Interviewer: The target is a BolA family transcriptional regulator from Pseudomonadota.

Target sequence: MQLDLITQIKTKLESCFNYSEVKVSGDGRHFQAVIVSDDFLNKNRIARHKMVYEALGKSMESEIHALSIKTYTVSEWTNIE

Starting antibody Fv, each chain numbered sequentially: VH: QVQLVQSGAEVKKPGSSVKVSCKASGGSISDHPVSWVRQAPGQGLEWMGWILALLGKTNYAQKFQGRVIITADESSNTAYMELNSLKSEDTAVYYCAKRGKRPRGSSSSSSNYALPIWGQGTMVTVSS VL: DIVLTQTPLSLPVSLGDQASISCRSSQSLLNYFDYNYLHWYLQKPGQSPKLLIYKASNRASGVPDRFSGSGSGTDFTLKISRVEAEDLGVYFCSQSYLGRPWTFGAGTKLELK

Folding the sequences together gives this model.
């Protein structure tokens, strides 16, 4: 059950962000997503958060109890590796 | 389905410049990165840089920094690579190639960081 | 820059042989997202390179299942289970590690004995 939803979240996010890498983890109720994509260039934290929820869509939002979101451009990601 | 067609072979003198074109059909030149790769006769492949025109972003290999200019023109659906201050060691076949877009609904097995689509190559010969 | 070292540089075979080509990276190509950013291309004489394998083990569209890729981190292998005439040419590994300049191995020429 939780592995199916983790896979669904990961697949959905990967399909919506160009040149993205996505990692999703969680326990079936609380999920964490890390997304790297240059679609986030020149987007502030609020805009990036909105982009992620728009990508997930209403039906997935209703199944996800809590989602922690971390977004990065490629350059931002490289700087924290 | 996407095809990349490059401009024809060129013969150049040392110290001059060359500008190679790469026209896309069956897809946009601007919404996915276009890379440029060259191959000297009998040698391996050498990455030169890429452009993602949608985001106005370029990236150049350090070896070519200051000599290479990669641009794109959305109206003609064409990318360009200009190499300046040509030397005899710049004699090579120059390729454009596109990164693949991750298909909608596909898992992490997509080819979005590989080069599935290549132009036919443009021979540039630098000789006196 | 990440250096890719291919061995062997020349691989003589008979048709029907199994062939194996190695690519070693100077740095790990396995990232936080559990992908190895190592790819394989075949270039036949007078042709552009053709993508065979991406992210270490995934066959590109239209590539026969006799081609397989394996490995992780720094050591990668391309195998051809039964070499056919159309498989002859030069094989390159390539890395596209996120945020780093892309590089290629020197190539392995697969040729008839």
């Amino acid at each position: 059950m939780q592995l199916d939803l983790i896979t669904q979240i990961k697949t959905k996010l990967e399909s919506c962000f160009n040149y993205s890498e996505v990692k999703v983890s969680g326990d079936g109720r609380h999920f964490q997503a890390v997304i790297v994509s240059d679609d986030f260039l020149n987007k502030n934290r609020i805009a990036r958060h909105k982009m992620v929820y728009e990508a997930l869509g209403k039906s997935m939002e209703s199944e996800i109890h809590a989602l922690s979101i971390k977004t990065y451009t490629v350059s931002e990601w490289t700087n924290i590796e | 389905q996407v095809q990349l067609v490059q401009s024809g072979a060129e013969v150049k003198k040392p110290g001059s410049s060359v500008k190679v074109s790469c026209k896309a059909s069956g897809g946009s030149i601007s919404d996915h990165p276009v890379s440029w790769v060259r191959q000297a006769p009998g040698q391996g492949l050498e990455w030169m840089g890429w452009i993602l025109a949608l985001l106005g972003k370029t990236n150049y290999a350090q070896k070519f920094q200051g000599r290479v200019i990669i641009t794109a023109d959305e109206s003609s659906n064409t990318a360009y690579m200009e190499l300046n201050s040509l030397k005899s060691e710049d004699t090579a076949v120059y390729y454009c190639a596109k990164r693949g877009k991750r298909p909608r609904g596909s898992s992490s097995s997509s080819s979005n960081y590989a080069l599935p689509i290549w132009g036919q190559g443009t021979m540039v010969t630098v000789s006196s | 820059d990440i250096v890719l070292t291919q061995t062997p540089l020349s691989l003589p075979v008979s048709l029907g042989d199994q062939a194996s080509i190695s690519c070693r990276s100077s740095q790990s190509l396995l990232n936080y997202f559990d992908y190895n950013y190592l790819h394989w291309y075949l270039q036949k004489p007078g042709q552009s390179p053709k993508l065979l394998i991406y992210k270490a083990s995934n066959r590109a569209s239209g590539v026969p299942d006799r081609f397989s890729g394996s490995g992780s981190g720094t050591d990668f292998t391309l195998k051809i289970s039964r070499v056919e005439a159309e498989d002859l040419g030069v094989y390159f590994c390539s890395q596209s590690y996120l945020g780093r300049p892309w590089t290629f191995g020197a190539g392995t020429k697969l040729e008839l004995k």

Designer: All structures and binding changes here come from computed predictions, not measurements.

Interviewer: The first variant combines VH Y113M and VL D34S. Tyr113 rests against target Tyr19 and Glu21, and Asp34 forms a salt bridge with target Lys23. Is predicted binding up, down or flat?

Designer: Down. The model cannot place this variant reliably. Losing the ring, the charge pair or both could be responsible.

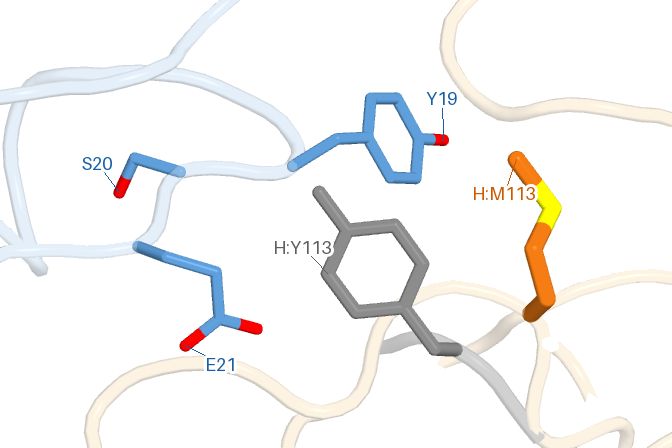
VH Y113M overlaid on the earlier pose near target Tyr19, Ser20 and Glu21, with the old side chain gray, the new orange and the target blue. Throughout, dashed lines are the polar contacts of just the one model drawn; the discussion ignores those that don't recur across predictions.

Interviewer: Next come VH N112S and VL S96G. Asn112 grazes target Tyr19, Ser20 and Glu21, while Ser96 has no steady contact. An upgrade or a downgrade?

Designer: A large predicted upgrade, and the new baseline. Neither new residue touches much, but the pose shifts. VL Tyr35 trades its hydrogen bond to target Lys10 for one to Glu21, replacing VL Tyr37 there, and VL Tyr97 gains one to target Trp77. Smaller residues may let the loops settle differently, though I cannot credit either alone.

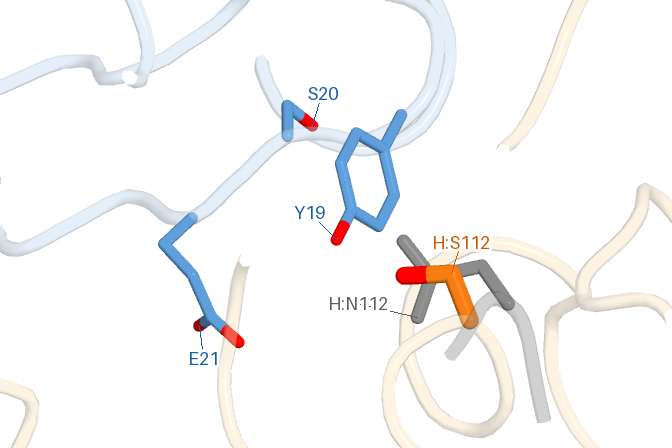
VH N112S beside target Tyr19, Ser20 and Glu21.

Interviewer: Take VH K101R with VL D34S. Lys101 has no steady contact, and Asp34 still pairs with target Lys23. Would this be preferred over the baseline?

Designer: No, the baseline is predicted to bind far better, and the variant's placement is uncertain. Both variants carrying D34S decline, which suggests the salt bridge matters without isolating it.

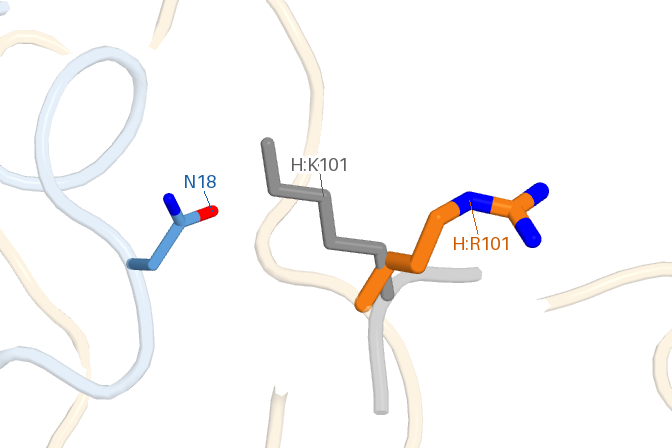
VH K101R overlaid on the earlier pose near target Asn18.

Interviewer: Now VH L55E and VL G99A. Leu55 lies against target Asp38 and Leu41 in the starting design, and Gly99 brushes target Val74. Does this retain, exceed or fall short of baseline binding?

Designer: It exceeds it in the prediction, so both replacements join the baseline. Glu55 keeps that packing and hydrogen bonds to the side chain and backbone of target Ser75. Those bonds may outweigh having a like charge near Asp38. Ala99 still only brushes Val74.

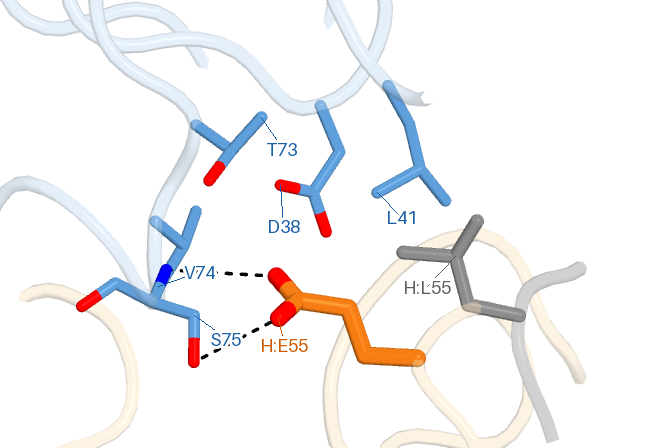
VH L55E among target Asp38, Leu41, Thr73, Val74 and Ser75.

Interviewer: Consider VH L52M and VL F33Y. Leu52 skims target Asp38. Phe33 nestles among target Glu21, Val22, Lys23, Val34, Val36 and Trp77. Are these tolerated without loss of affinity?

Designer: No, predicted affinity drops sharply, and no dependable pose emerges. That largely nonpolar patch may not accommodate a hydroxyl, although Met52 could contribute.

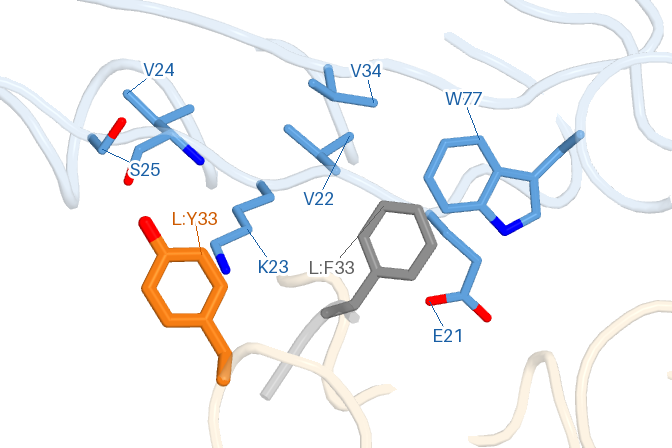
VL F33Y overlaid on the earlier pose near target Glu21, Lys23, Val34 and Trp77.

Interviewer: VH E55L and VH S112N restore two original residues. Glu55 bonds to target Ser75, and Ser112 grazes target Tyr19 and Ser20. Would ordering this give me a better binder?

Designer: No, a worse one by prediction. Asn112 gains a hydrogen bond to the Tyr19 backbone, but Leu55 hardly reaches Ser75. Leucine's side chain cannot hydrogen bond, which plausibly costs more than asparagine adds.

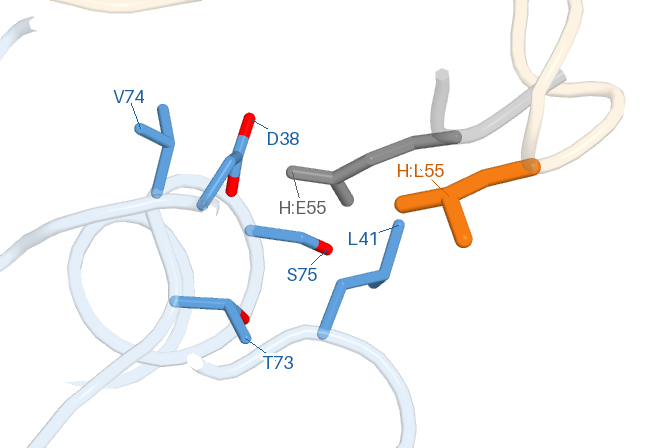
VH E55L near target Asp38, Leu41 and Ser75.

Interviewer: What about VH R99Y with VL F33N? Arg99 leans on target Tyr19, and Phe33 covers the patch around target Val34. Up, down or flat?

Designer: Far down in the model, with no trustworthy pose. Small, polar asparagine seems a poor stand-in for a ring against valines, but the Arg99 replacement clouds the attribution.

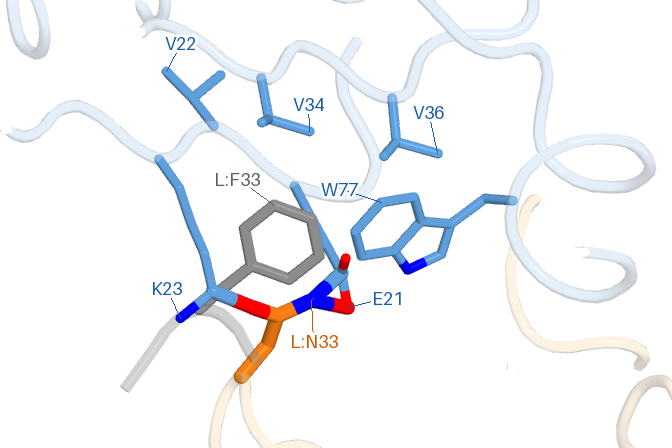
VL F33N near target Val22, Val34, Val36 and Trp77.

Interviewer: Next are VH D31T and VL Y97G. Asp31 hydrogen bonds to target Tyr19, and Tyr97 to target Trp77 and Glu81. Upgrade or downgrade?

Designer: A large predicted downgrade. The pose moves, Thr31 only grazes target Asp38, and Gly97 has no lasting contact. Each chain gives up a polar anchor, and new bonds to target Glu21 apparently cannot compensate.

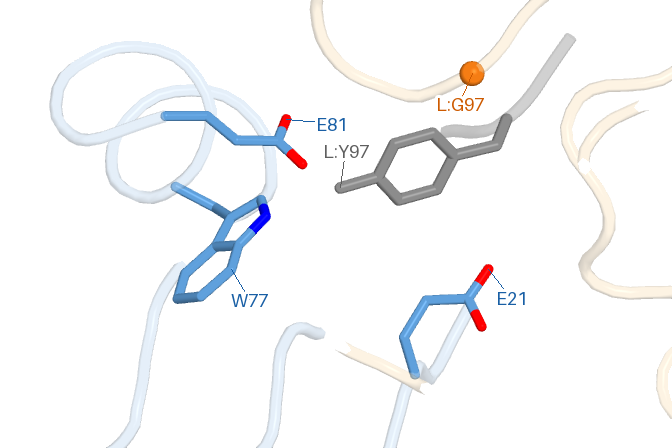
VL Y97G with target Glu21, Trp77 and Glu81.

Interviewer: Then VH L54D and VL Y32D. Leu54 lightly touches target Asp38 and Leu41. Tyr32 packs against target Lys23, Val34 and Trp77, and its backbone bonds to Lys23. Is this preferable to the baseline?

Designer: No, the baseline's computed binding is far better. Asp32 keeps the backbone bond but loses the packing, and the salt bridge from VL Asp34 to Lys23 disappears. Asp54 merely brushes Leu41. I suspect position 32 needs bulk more than a charge complementing lysine.

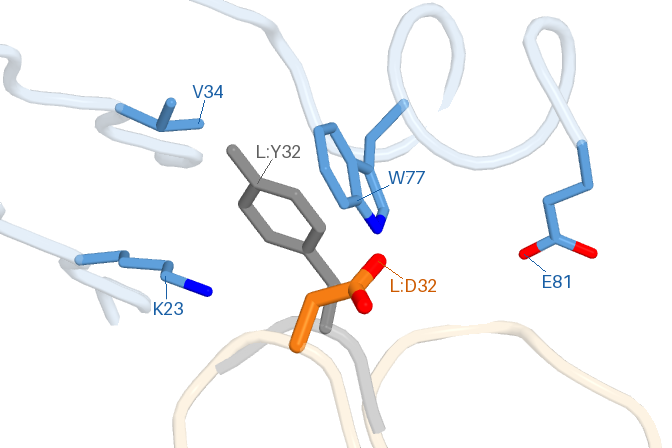
VL Y32D with target Lys23, Val34, Trp77 and Glu81.

Interviewer: Try VH R99L and VL Y35E. Arg99 contacts target Tyr19, while Tyr35 lies against target Glu21 and hydrogen bonds to it. Does binding match, exceed or fall short of the baseline?

Designer: It is predicted to fall far short. Leu99 still packs against Tyr19, but Glu35 has no steady contact. Swapping a hydrogen bond donor for an acid beside Glu21 is the likelier problem.

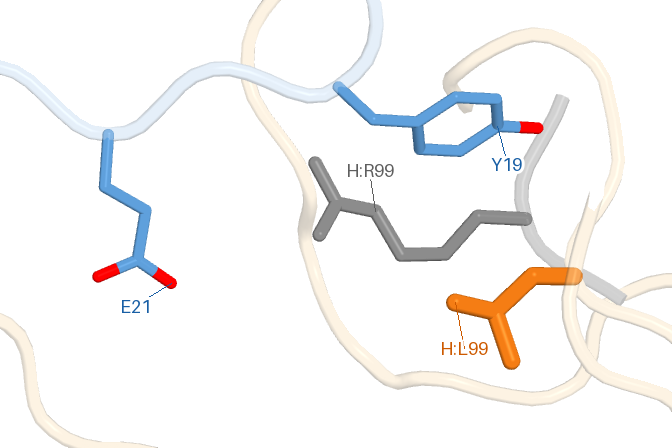
VH R99L with target Tyr19 and Glu21.

Interviewer: Here VH E55L accompanies VH G100L. Glu55 holds target Ser75, and Gly100 just reaches target Tyr19. Is the pair tolerated?

Designer: No, modelled affinity is lost. Leu55 retains only the packing on target Leu41, and Leu100 finds no steady partner. Both variants restoring Leu55 decline, consistent with the Ser75 bonds being useful.

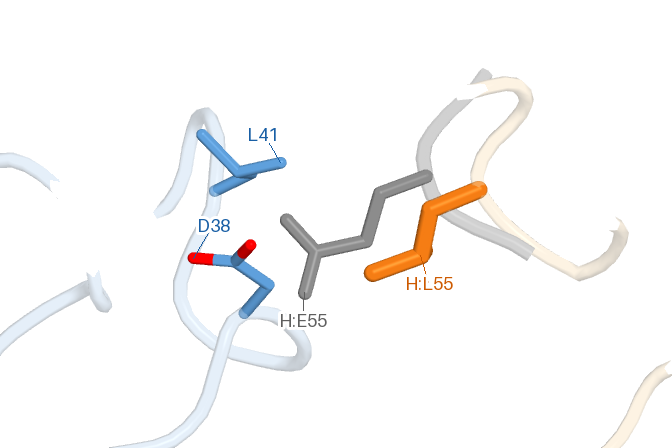
VH E55L near target Asp38 and Leu41, with the old binder overlaid on the new pose.

Interviewer: Now VH S108K and VL F33Q. Ser108 sits against target Thr11, and Phe33 against the valines and Trp77 of the target. Would I get a better binder?

Designer: No, a much worse one is expected, and its pose is unresolved. Glutamine probably covers that patch poorly, though the longer Lys108 might also interfere.

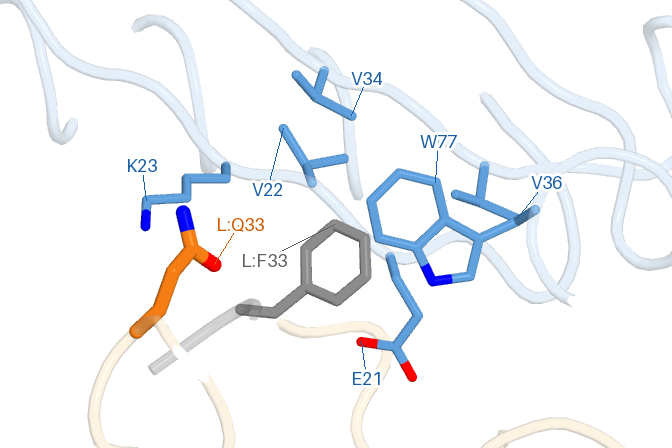
VL F33Q overlaid on the earlier pose near target Val22, Val34, Val36 and Trp77.

Interviewer: VL Y32E and VL F33L replace neighboring rings that both touch target Lys23, Val34 and Trp77. Up, down or flat?

Designer: Predicted binding goes far down, and the pose shifts. Leu33 keeps most of phenylalanine's contacts, missing target Val22. Glu32 loses tyrosine's contacts and lands near target Glu81. Repulsion and lost packing could explain this, so leucine itself remains hard to judge.

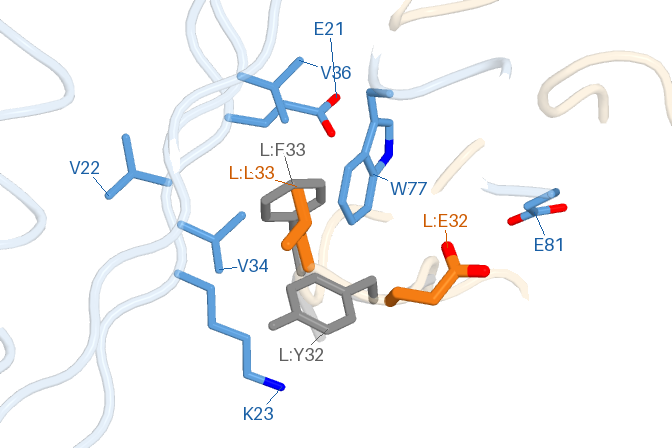
VL Y32E and F33L near target Lys23, Val34, Trp77 and Glu81.

Interviewer: Take VH L54Q with VH R104P. Leu54 skims target Asp38 and Leu41. Arg104 bonds to the backbone of target Cys16 and pairs with target Asp39. Upgrade or downgrade?

Designer: A downgrade in the model. Gln54 settles against Leu41, but Pro104 makes no steady contact. Proline offers neither a positive charge nor a hydrogen bond donor, a likely cause.

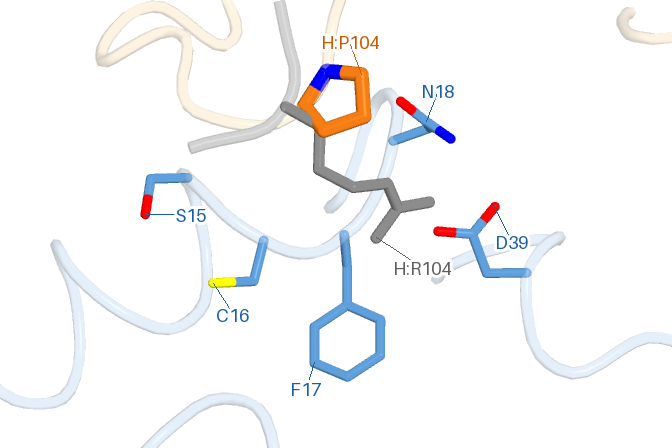
VH R104P near target Ser15, Cys16 and Asp39.

Interviewer: Next, VH D31I and VL Y97T. Asp31 bonds to target Tyr19, and Tyr97 to target Trp77 and Glu81. Would you prefer this variant?

Designer: No, the predictions strongly favor the baseline. The binder shifts, Ile31 only grazes target Asp38, and Thr97 loses contact. Threonine has a hydroxyl but presumably lacks tyrosine's reach. These positions again change together, so their effects stay entangled.

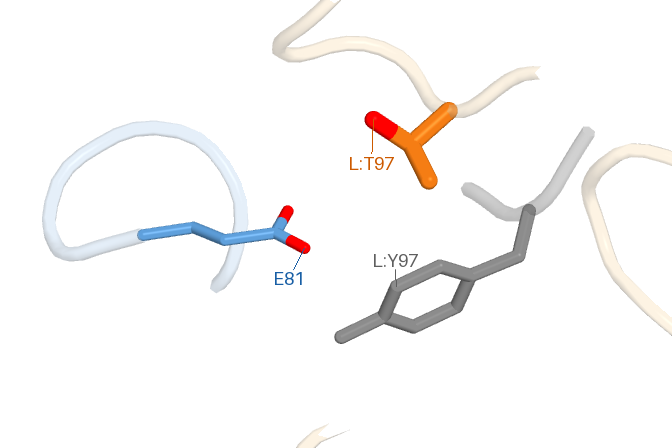
VL Y97T near target Glu81, with the old binder overlaid on the new pose.

Interviewer: Consider VH L52K and VH S108Y. Leu52 brushes target Asp38, and Ser108 rests on target Thr11. Is baseline binding retained, exceeded or missed?

Designer: Missed by a wide margin, as computed. Lys52 forms a salt bridge with Asp38, but Tyr108 has no steady contact. VH Glu55 also loses its Asp38 packing and its bond to the target Ser75 backbone. The new charge pair may come at the expense of neighboring contacts.

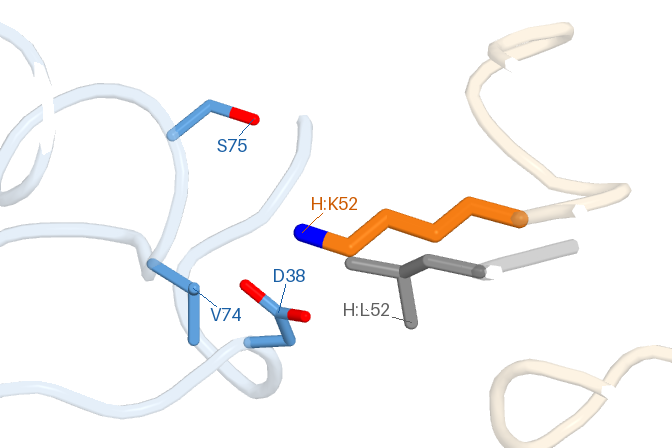
VH L52K near target Asp38, Val74 and Ser75.

Interviewer: And VH K98R with VH R102Y? Lys98 hydrogen bonds to target Tyr19, and Arg102 to the backbone of target Glu14. Are these tolerated?

Designer: No, predicted affinity falls steeply. Arg98 loses contact, Tyr102 packs on Tyr19 instead of Glu14, and VL Tyr35 loses its bond to target Glu21. Keeping the charge at 98 does not preserve its bond, so side chain geometry probably matters.

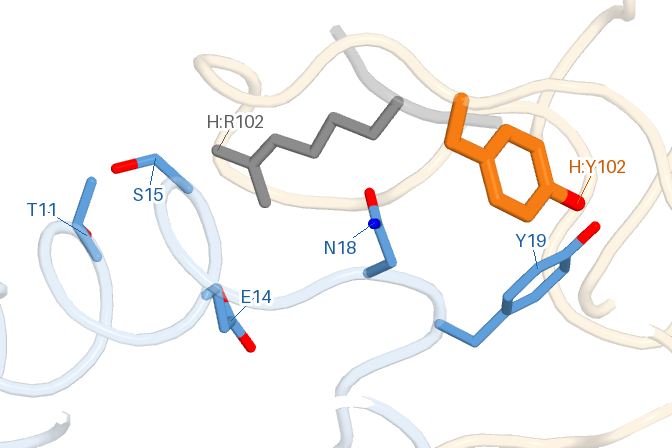
VH R102Y near target Glu14, Ser15, Asn18 and Tyr19.

Interviewer: Which design comes out best overall?

Designer: The one carrying VH L55E and N112S with VL S96G and G99A. It has a confidently modelled interface and is predicted to bind far better than the start.

Final sequence: VH: QVQLVQSGAEVKKPGSSVKVSCKASGGSISDHPVSWVRQAPGQGLEWMGWILALEGKTNYAQKFQGRVIITADESSNTAYMELNSLKSEDTAVYYCAKRGKRPRGSSSSSSSYALPIWGQGTMVTVSS VL: DIVLTQTPLSLPVSLGDQASISCRSSQSLLNYFDYNYLHWYLQKPGQSPKLLIYKASNRASGVPDRFSGSGSGTDFTLKISRVEAEDLGVYFCSQGYLARPWTFGAGTKLELK

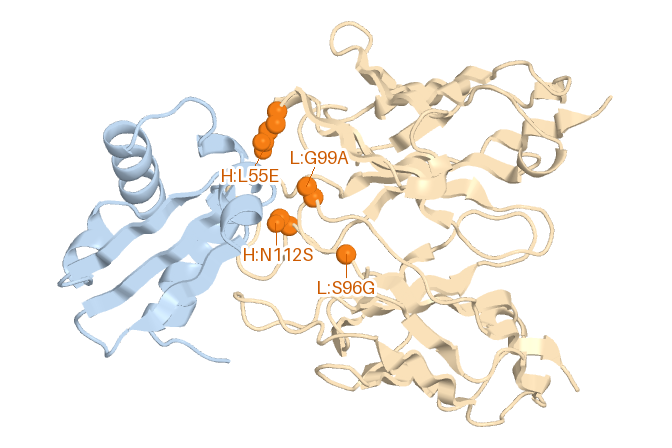
The final complex, with the target pale blue, the binder pale orange and the changed side chains as orange spheres.

Interviewer: What does this target want from a binder?

Designer: Replacements come in pairs, so individual preferences are inferences. In VL, the predictions favor aromatic Tyr32 and Phe33 over target Val34 and Trp77, acidic Asp34 beside target Lys23, and tyrosines at 35 and 97 that reach target Glu21 and Glu81.

In VH, they favor Asp31, Lys98 and Arg99 around target Tyr19, arginines at 102 and 104 for the target backbone at Glu14 and Cys16, and Glu55 for bonding to target Ser75. Small residues at VH 112 and VL 96 do well together.

They argue against polar replacements at VL 33, acids at VL 32 or 35, short side chains at VL 97 and bulky ones at VH 108, and against gaining one salt bridge at the cost of established contacts.